Q: The target is a bacterial polymerase nucleotidyl transferase domain-containing protein: MNKKRNSIDCIKIKVAPILKNAGVLNASIFGSFARGEQTETSDVDLLVEFPQGKTLFDLVDLKMRLEEVLGTRVDVVTPNALSPKLLPFIQNELIPIL

The starting design is a 90-residue minibinder: QKKRSFAKRRKKVLDYLEELIEAVEKAKEESDDEDEAEELADLLEELQQLYDFVKTGGEDASEEAGKFYDRIQKRIYRYYPEIRRFLRKR

The predicted pose of the binder on its target:
């Protein structure tokens, strides 16, 4: 199904209920969408903080559900996955969802 | 939250890891930087180990698989521009 391009506001509206149902503690958009540099094929990059006890399996479940709803690839990254060298570069572009 | 649910979740994780492995293989092949190619080869080896761990592990190994993935994800993200060019949408 051809999906219309996702705007920041559209992403927030679609994604927030899914994140809440998954029990996510915190979430932000980063990457090309946060910088306003996205194209029709750009990935949606999300920084997601899970509660204690969530695993790689929960991350993949969430990623696939979000991709289904948004109609594009979604990258779900956790704070533990970011190196201390990389986190400062993305902190300035975070757009909060929750 | 049944045992059947875990088997389906494991398949999804294995499919995701296969996609990553294929993308990292292609990124390594196309790299012009010898140090980058070497780091991608190491990442590929660890991704293959994680894949095997998830394939043979049960639900009780899921926490350890997550820790393993967290270490790998840092390197995936360091080279993400190179890798994501070869990721496919399913």
């Amino acid at each position: 199904m051809n999906k219309k391009r996702n705007s920041i506001d559209c992403i927030k509206i679609k994604v927030a209920p899914i994140l809440k149902n998954a029990g996510v503690l915190n979430a932000s958009i980063f990457g090309s969408f946060a910088r306003g540099e996205q194209t029709e094929t750009s990935d949606v990059d999300l920084l997601v903080e899970f509660p204690q006890g969530k695993t790689l399996f929960d991350l993949v479940d969430l990623k696939m559900r979000l991709e289904e709803v948004l109609g594009t690839r979604v990258d779900v990254v956790t704070p533990n996955a970011l190196s201390p060298k990389l986190l400062p570069f993305i902190q300035n572009e975070l757009i909060p969802i929750l | 939250q049944k045992k059947r649910s875990f088997a389906k979740r494991r398949k999804k994780v294995l499919d995701y890891l296969e996609e990553l492995i294929e993308a990292v293989e292609k990124a390594k092949e196309e790299s012009d930087d010898e140090d980058e190619a070497e780091e991608l080869a190491d990442l590929l080896e660890e991704l293959q180990q994680l894949y095997d761990f998830v394939k043979t592990g049960g639900e009780d190994a899921s926490e350890e698989a997550g820790k393993f993935y967290d270490r790998i994800q840092k390197r995936i993200y360091r080279y993400y521009p190179e890798i994501r060019r070869f990721l496919r949408k399913r």

Where do they meet?

A: Binder helix 1 covers a hydrophobic patch formed by target L56, F57 and V60, beside acidic D58 and D61. Helices 3 and 4 reach the target's acidic D43, D45 and D75 and its loop around A81. All structures and outcomes here are computed predictions for the interface, not measurements. Each step is compared with the best design so far, the reference.

Q: In binder helix 1, F6 and R9 touch target F57, and R9 forms salt bridges with D58 and D61. What is the net effect of F6I with R9N?

A: A net loss in predicted binding. N9 still meets target F57, but I6 only grazes it. The missing salt bridges probably contribute.

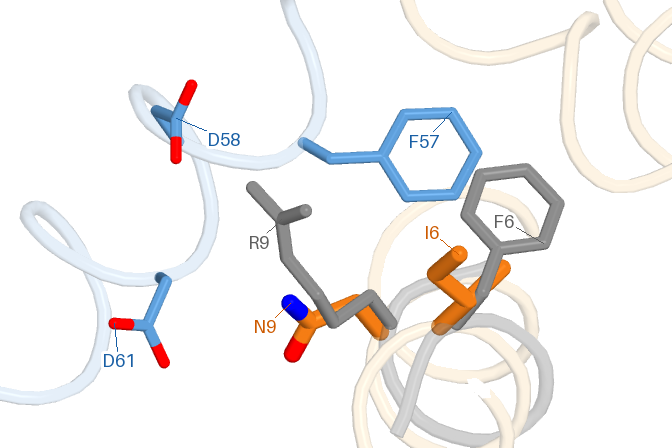
R9N and F6I near target F57, D58 and D61, with old side chains gray, new ones orange and target residues blue. Dashes in these pictures mark polar contacts in a single prediction; the text goes by what most predictions agree on, which may be fewer bonds.

Q: Binder V13 sits against target L56, F57 and V60, and Y77, in helix 3, against target V77. What happens with V13W and Y77I?

A: Predicted binding decreases sharply. No reliable pose emerges, so the new contacts are unknown. Tryptophan may be too bulky for the patch, but either replacement could be responsible.

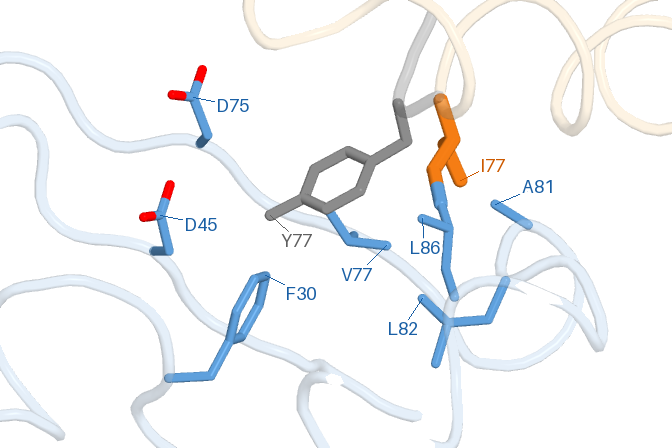
Y77I near target D75, V77 and A81.

Q: Binder R84, in helix 4, pairs with target D43 and D45, while the backbone of R88, in the tail, hydrogen-bonds to target R73. Does the R84M, R88K variant bind less or more avidly?

A: Less avidly, as modelled. M84 rests on target D75 and K88 brushes D43. Neutral methionine presumably suits this acidic cluster poorly.

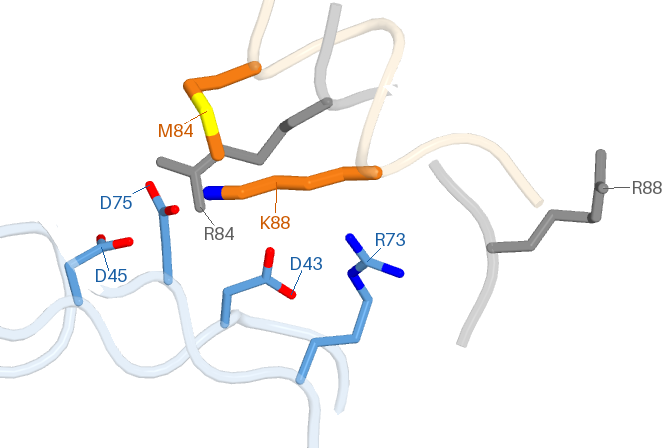
R84M and R88K near target D43, D45, R73 and D75.

Q: Binder R9 and R84 each bridge two target aspartates. Is R9K with R84Y deleterious?

A: Yes, severely, in the prediction. K9 only grazes target F57, and Y84 target D45. Both sets of bridges disappear, suggesting that lysine's charge alone cannot reproduce arginine's contacts here.

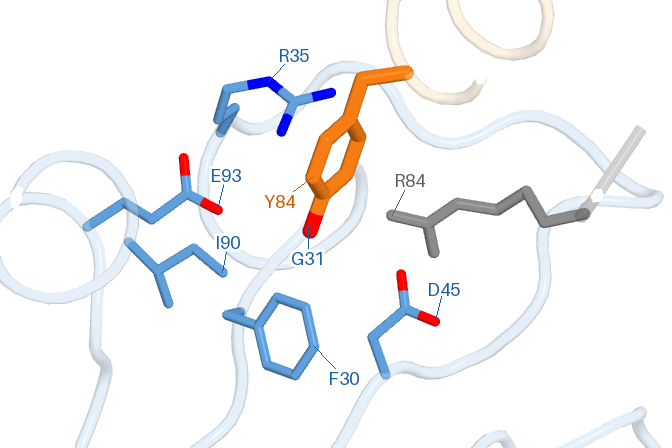
R84Y near target F30, R35 and D45, with the old binder laid onto the new pose.

Q: Binder F6 touches target F57, and E63, in helix 3, skims target T55. Would F6L with E63A loosen the hold?

A: No, the predicted hold is about unchanged. L6 has no lasting contact and A63 still skims target T55, so neither original side chain seems essential. The reference stays.

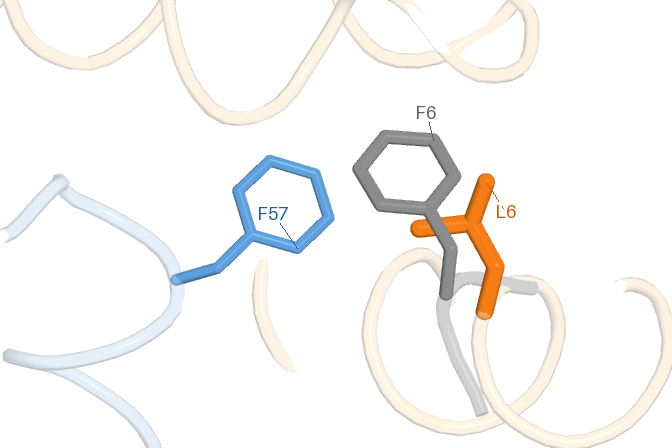
F6L near target F57.

Q: Binder K12 lies against target M64, and binder Y69 against target L56. What is the net effect of K12W with Y69L?

A: A large predicted loss. W12 keeps target M64, while L69 touches L56 and L59. Binder R88 loses its backbone hydrogen bond, but the contacts hardly explain so large a drop.

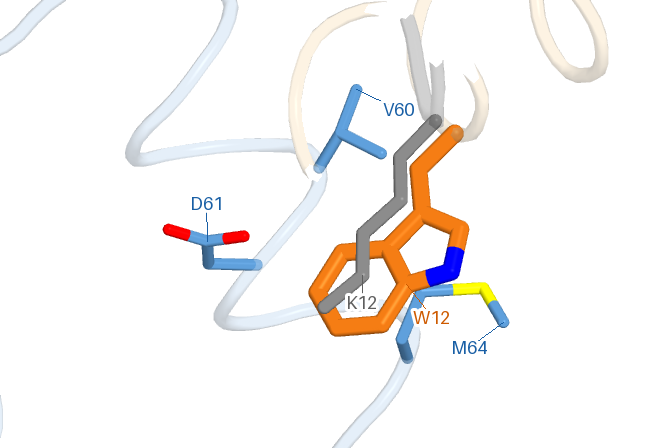
K12W near target V60, D61 and M64.

Q: Binder R9 bridges target D58 and D61, and Y77 touches target V77. What happens with R9Y and Y77T?

A: Predicted binding decreases greatly. Y9 lies on target F57 and D61, and T77 hydrogen-bonds to the target's S83 backbone. Binder K12 picks up D61, apparently too little to offset the lost bridges and packing.

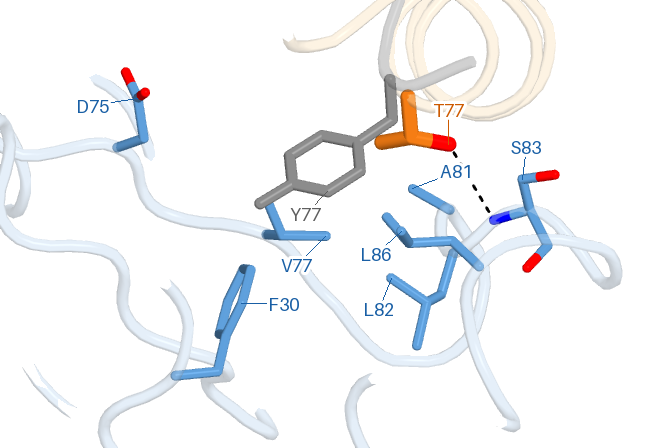
Y77T near target V77, A81 and S83.

Q: In helix 3, binder Q73 hydrogen-bonds to the target's V76 backbone and touches A81, while Y77 meets target V77. Does the Q73F, Y77K variant bind less or more avidly?

A: Less avidly, by prediction. F73 contacts target V77 and A81, and K77 bridges D45 and D75. Covering a backbone group without hydrogen-bonding to it may cost more than those bridges return.

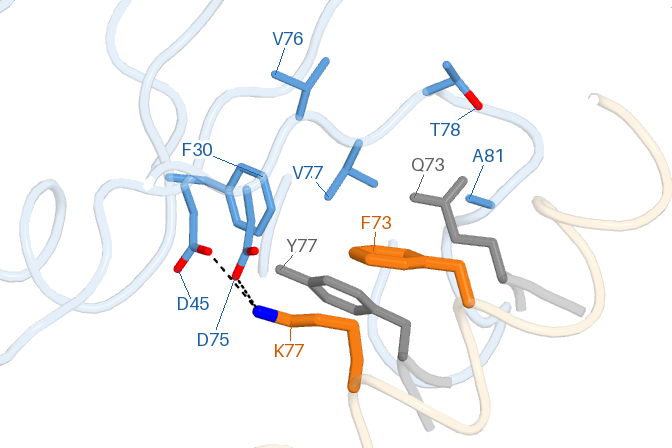
Y77K and Q73F near target D45, D75, V76 and V77.

Q: Binder Q73 has that same backbone bond, and R78 has no lasting target contact. Is Q73M with R78E deleterious?

A: No, it is predicted to be advantageous, and both replacements enter the reference. M73 only brushes target A81, but E78 hydrogen-bonds to target S83 and touches K85. Binder D70 and Y77 gain hydrogen bonds to target T78 and D75, respectively. An acid probably suits the lysine-bearing loop better than arginine does.

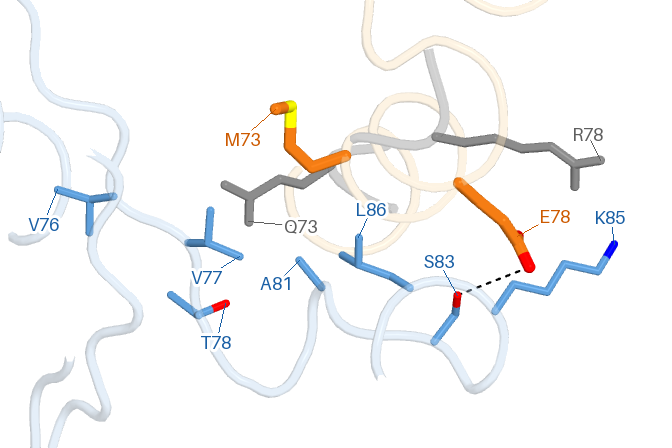
Q73M and R78E near target A81, S83 and K85.

Q: Binder K74 lies along target A81, L82 and S83, and Y77 now bonds to target D75 and touches V77 and A81. Would K74F with Y77R loosen the hold?

A: No, the predicted hold tightens, and both carry forward. F74 extends the packing to target P84. R77 bridges target D75 and hydrogen-bonds to the A81 backbone, while binder K12 and E78 gain bridges to target D61 and K85. Better charge pairing and broader packing may both help.

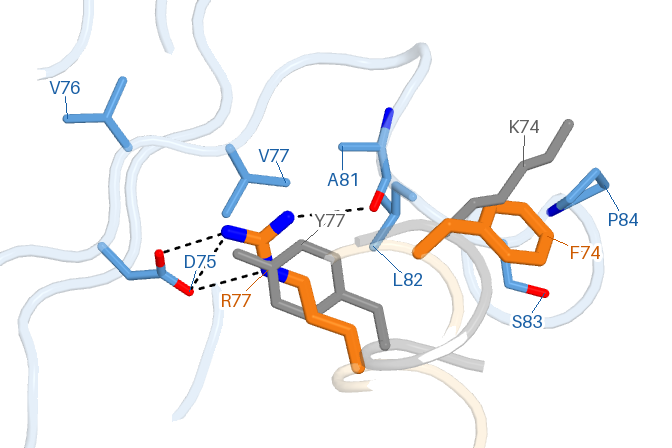
Y77R and K74F near target D75, A81 and P84.

Q: Binder F6 touches target F57, and R88 now just skims target T41 and R73. What is the net effect of F6L with R88I?

A: A net predicted loss. L6 keeps target F57 and I88 settles on T41. Binder R77 loses its bond to target A81, and E78 its packing against K85, so the cost may be indirect.

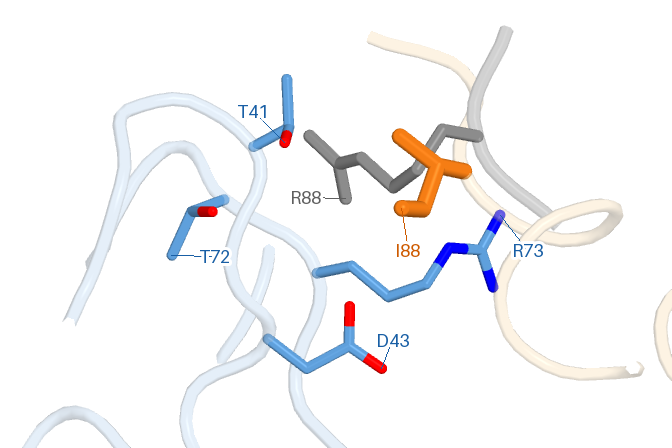
R88I near target T41 and R73.

Q: Binder E19, in helix 1, pairs with target R73, and E78 with target K85. What happens with E19Q and E78R?

A: Predicted binding decreases steeply. Q19 manages a hydrogen bond to target R73, but R78 puts positive charge beside K85. Two lost salt bridges plus repulsion are the likely cause.

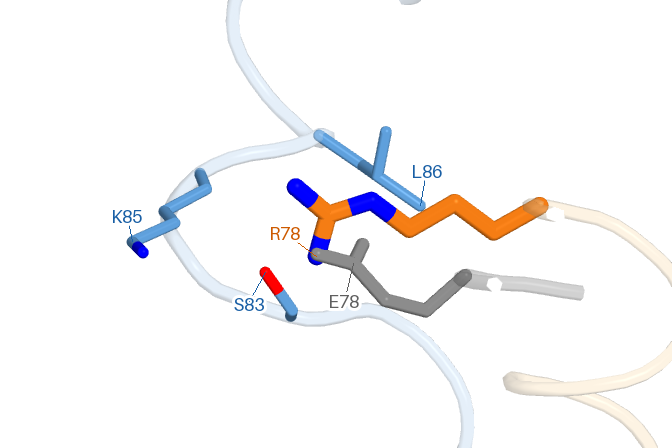
E78R near target S83, K85 and L86.

Q: In helix 3, binder G66 grazes target L56, and F74 covers target A81 through P84. Does the G66S, F74R variant bind less or more avidly?

A: More avidly, as modelled, and it becomes the reference. S66 touches target T55 and hydrogen-bonds to the L56 backbone. R74 keeps most of the loop packing and bonds to the target's N80 backbone. Both plausibly help by giving backbone groups polar partners.

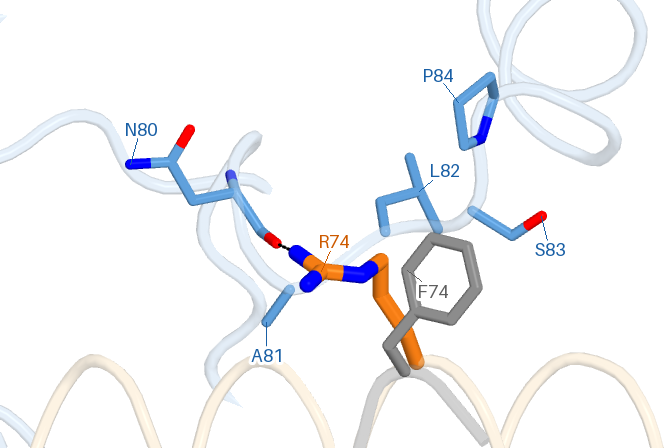
F74R near target N80, A81, L82, S83 and P84.

Q: Binder L87 rests on target R73, to which the R88 backbone again hydrogen-bonds. Is L87F with R88K deleterious?

A: No, it is predicted to be neutral, and is not kept. Both contacts survive, perhaps because neither demands one particular side chain.

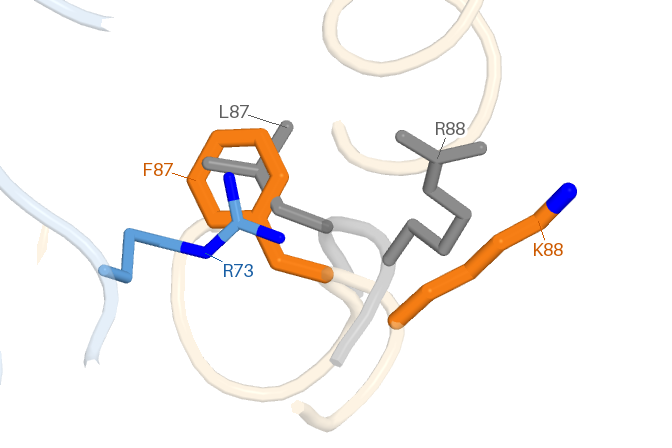
L87F and R88K near target R73.

Q: Binder F6 touches target F57, and R77 engages target D75, V77 and A81. Would F6L with R77E loosen the hold?

A: Yes, the predicted hold loosens. L6 retains target F57, but E77 gives up arginine's contacts and sits near D75. Repulsion between the acids is a likely factor.

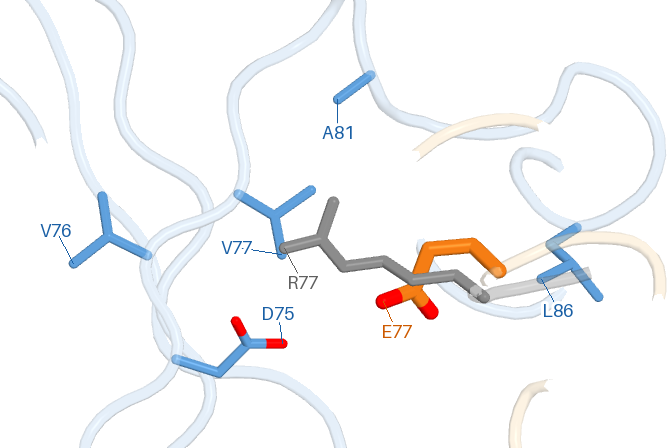
R77E near target D75, V77 and A81.

Q: Binder A37, in helix 2, has no lasting target contact, and the R88 backbone bonds to target R73. What is the net effect of A37R with R88K?

A: Essentially no net effect is predicted. R37 finds no partner and K88 meets target T41 instead, suggesting that the backbone bond is dispensable.

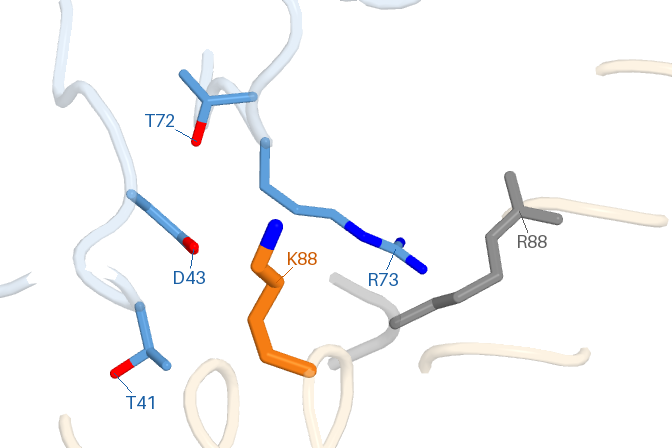
R88K near target T41 and R73, with the old binder laid onto the new pose.

Q: Binder R88 has that bond, while R90 has no regular partner. What happens with R88K and R90Q?

A: Predicted binding stays about put. K88 brushes target R73 and Q90 touches T72. The tail seems to trade minor contacts cheaply.

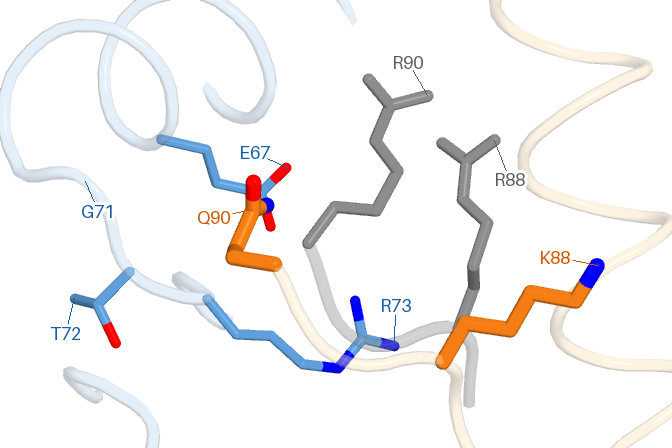
R90Q and R88K near target T72 and R73.

Q: Binder E45, in helix 2, makes no consistent contact, and L87 rests on target R73. Does the E45A, L87F variant bind less or more avidly?

A: About equally avidly, by prediction. A45 stays unengaged, and F87 appears to cover target R73 much as leucine does.

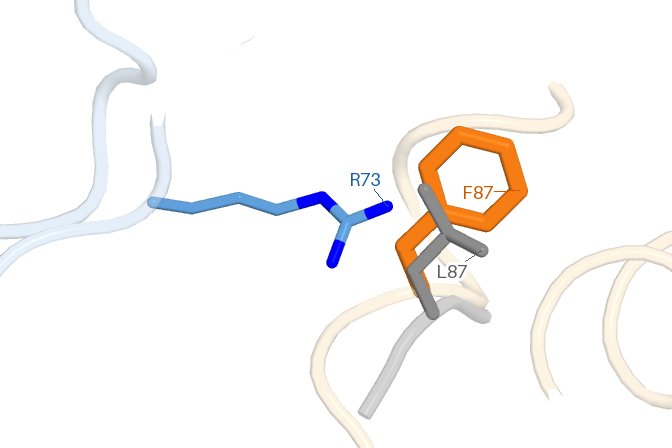
L87F near target R73.

Q: Binder K12 bridges target D61 and touches M64, and E63 skims target T55. Is K12V with E63Q deleterious?

A: No, it is computed to be neutral. V12 loses the bridge and only grazes target V60 and M64, while Q63 touches target T55 and hydrogen-bonds to the G53 and K54 backbones. Gain and loss may cancel, and the reference stays.

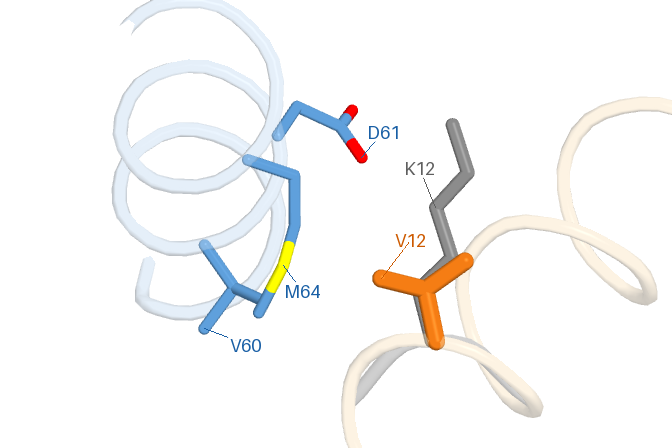
K12V near target V60, D61 and M64.

Q: Which design is best overall?

A: The one carrying G66S, Q73M, K74R, Y77R and R78E, predicted to bind far better than the start, with a confidently modelled interface: QKKRSFAKRRKKVLDYLEELIEAVEKAKEESDDEDEAEELADLLEELQQLYDFVKTGGEDASEEASKFYDRIMRRIREYYPEIRRFLRKR

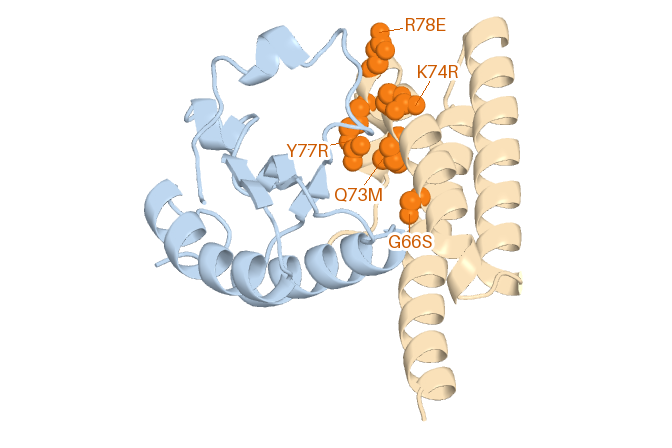
The whole final complex, with the target pale blue, the binder pale orange and side chains that differ from the start as orange spheres.

Q: What does this target want from a binder?

A: The predictions favor hydrophobic packing flanked by matched charges. Binder V13, Y16, V54 and Y69 cover the target's L56, F57 and V60 patch. Arginines at binder positions 9, 77 and 84 meet the target's aspartates, and glutamates at 19 and 78 meet target R73 and K85. A small polar side chain at binder 66 and a long hydrogen-bond donor at 74 reach the target's backbone. Because the replacements come in pairs, individual roles remain inferences.

Binder 63 tolerates change, as do 87 and 88 when the swaps are conservative. The predictions disfavor variants that put tryptophan at binder 12 or 13, remove arginine from 9 or 84, or place like charges beside target D75 or K85.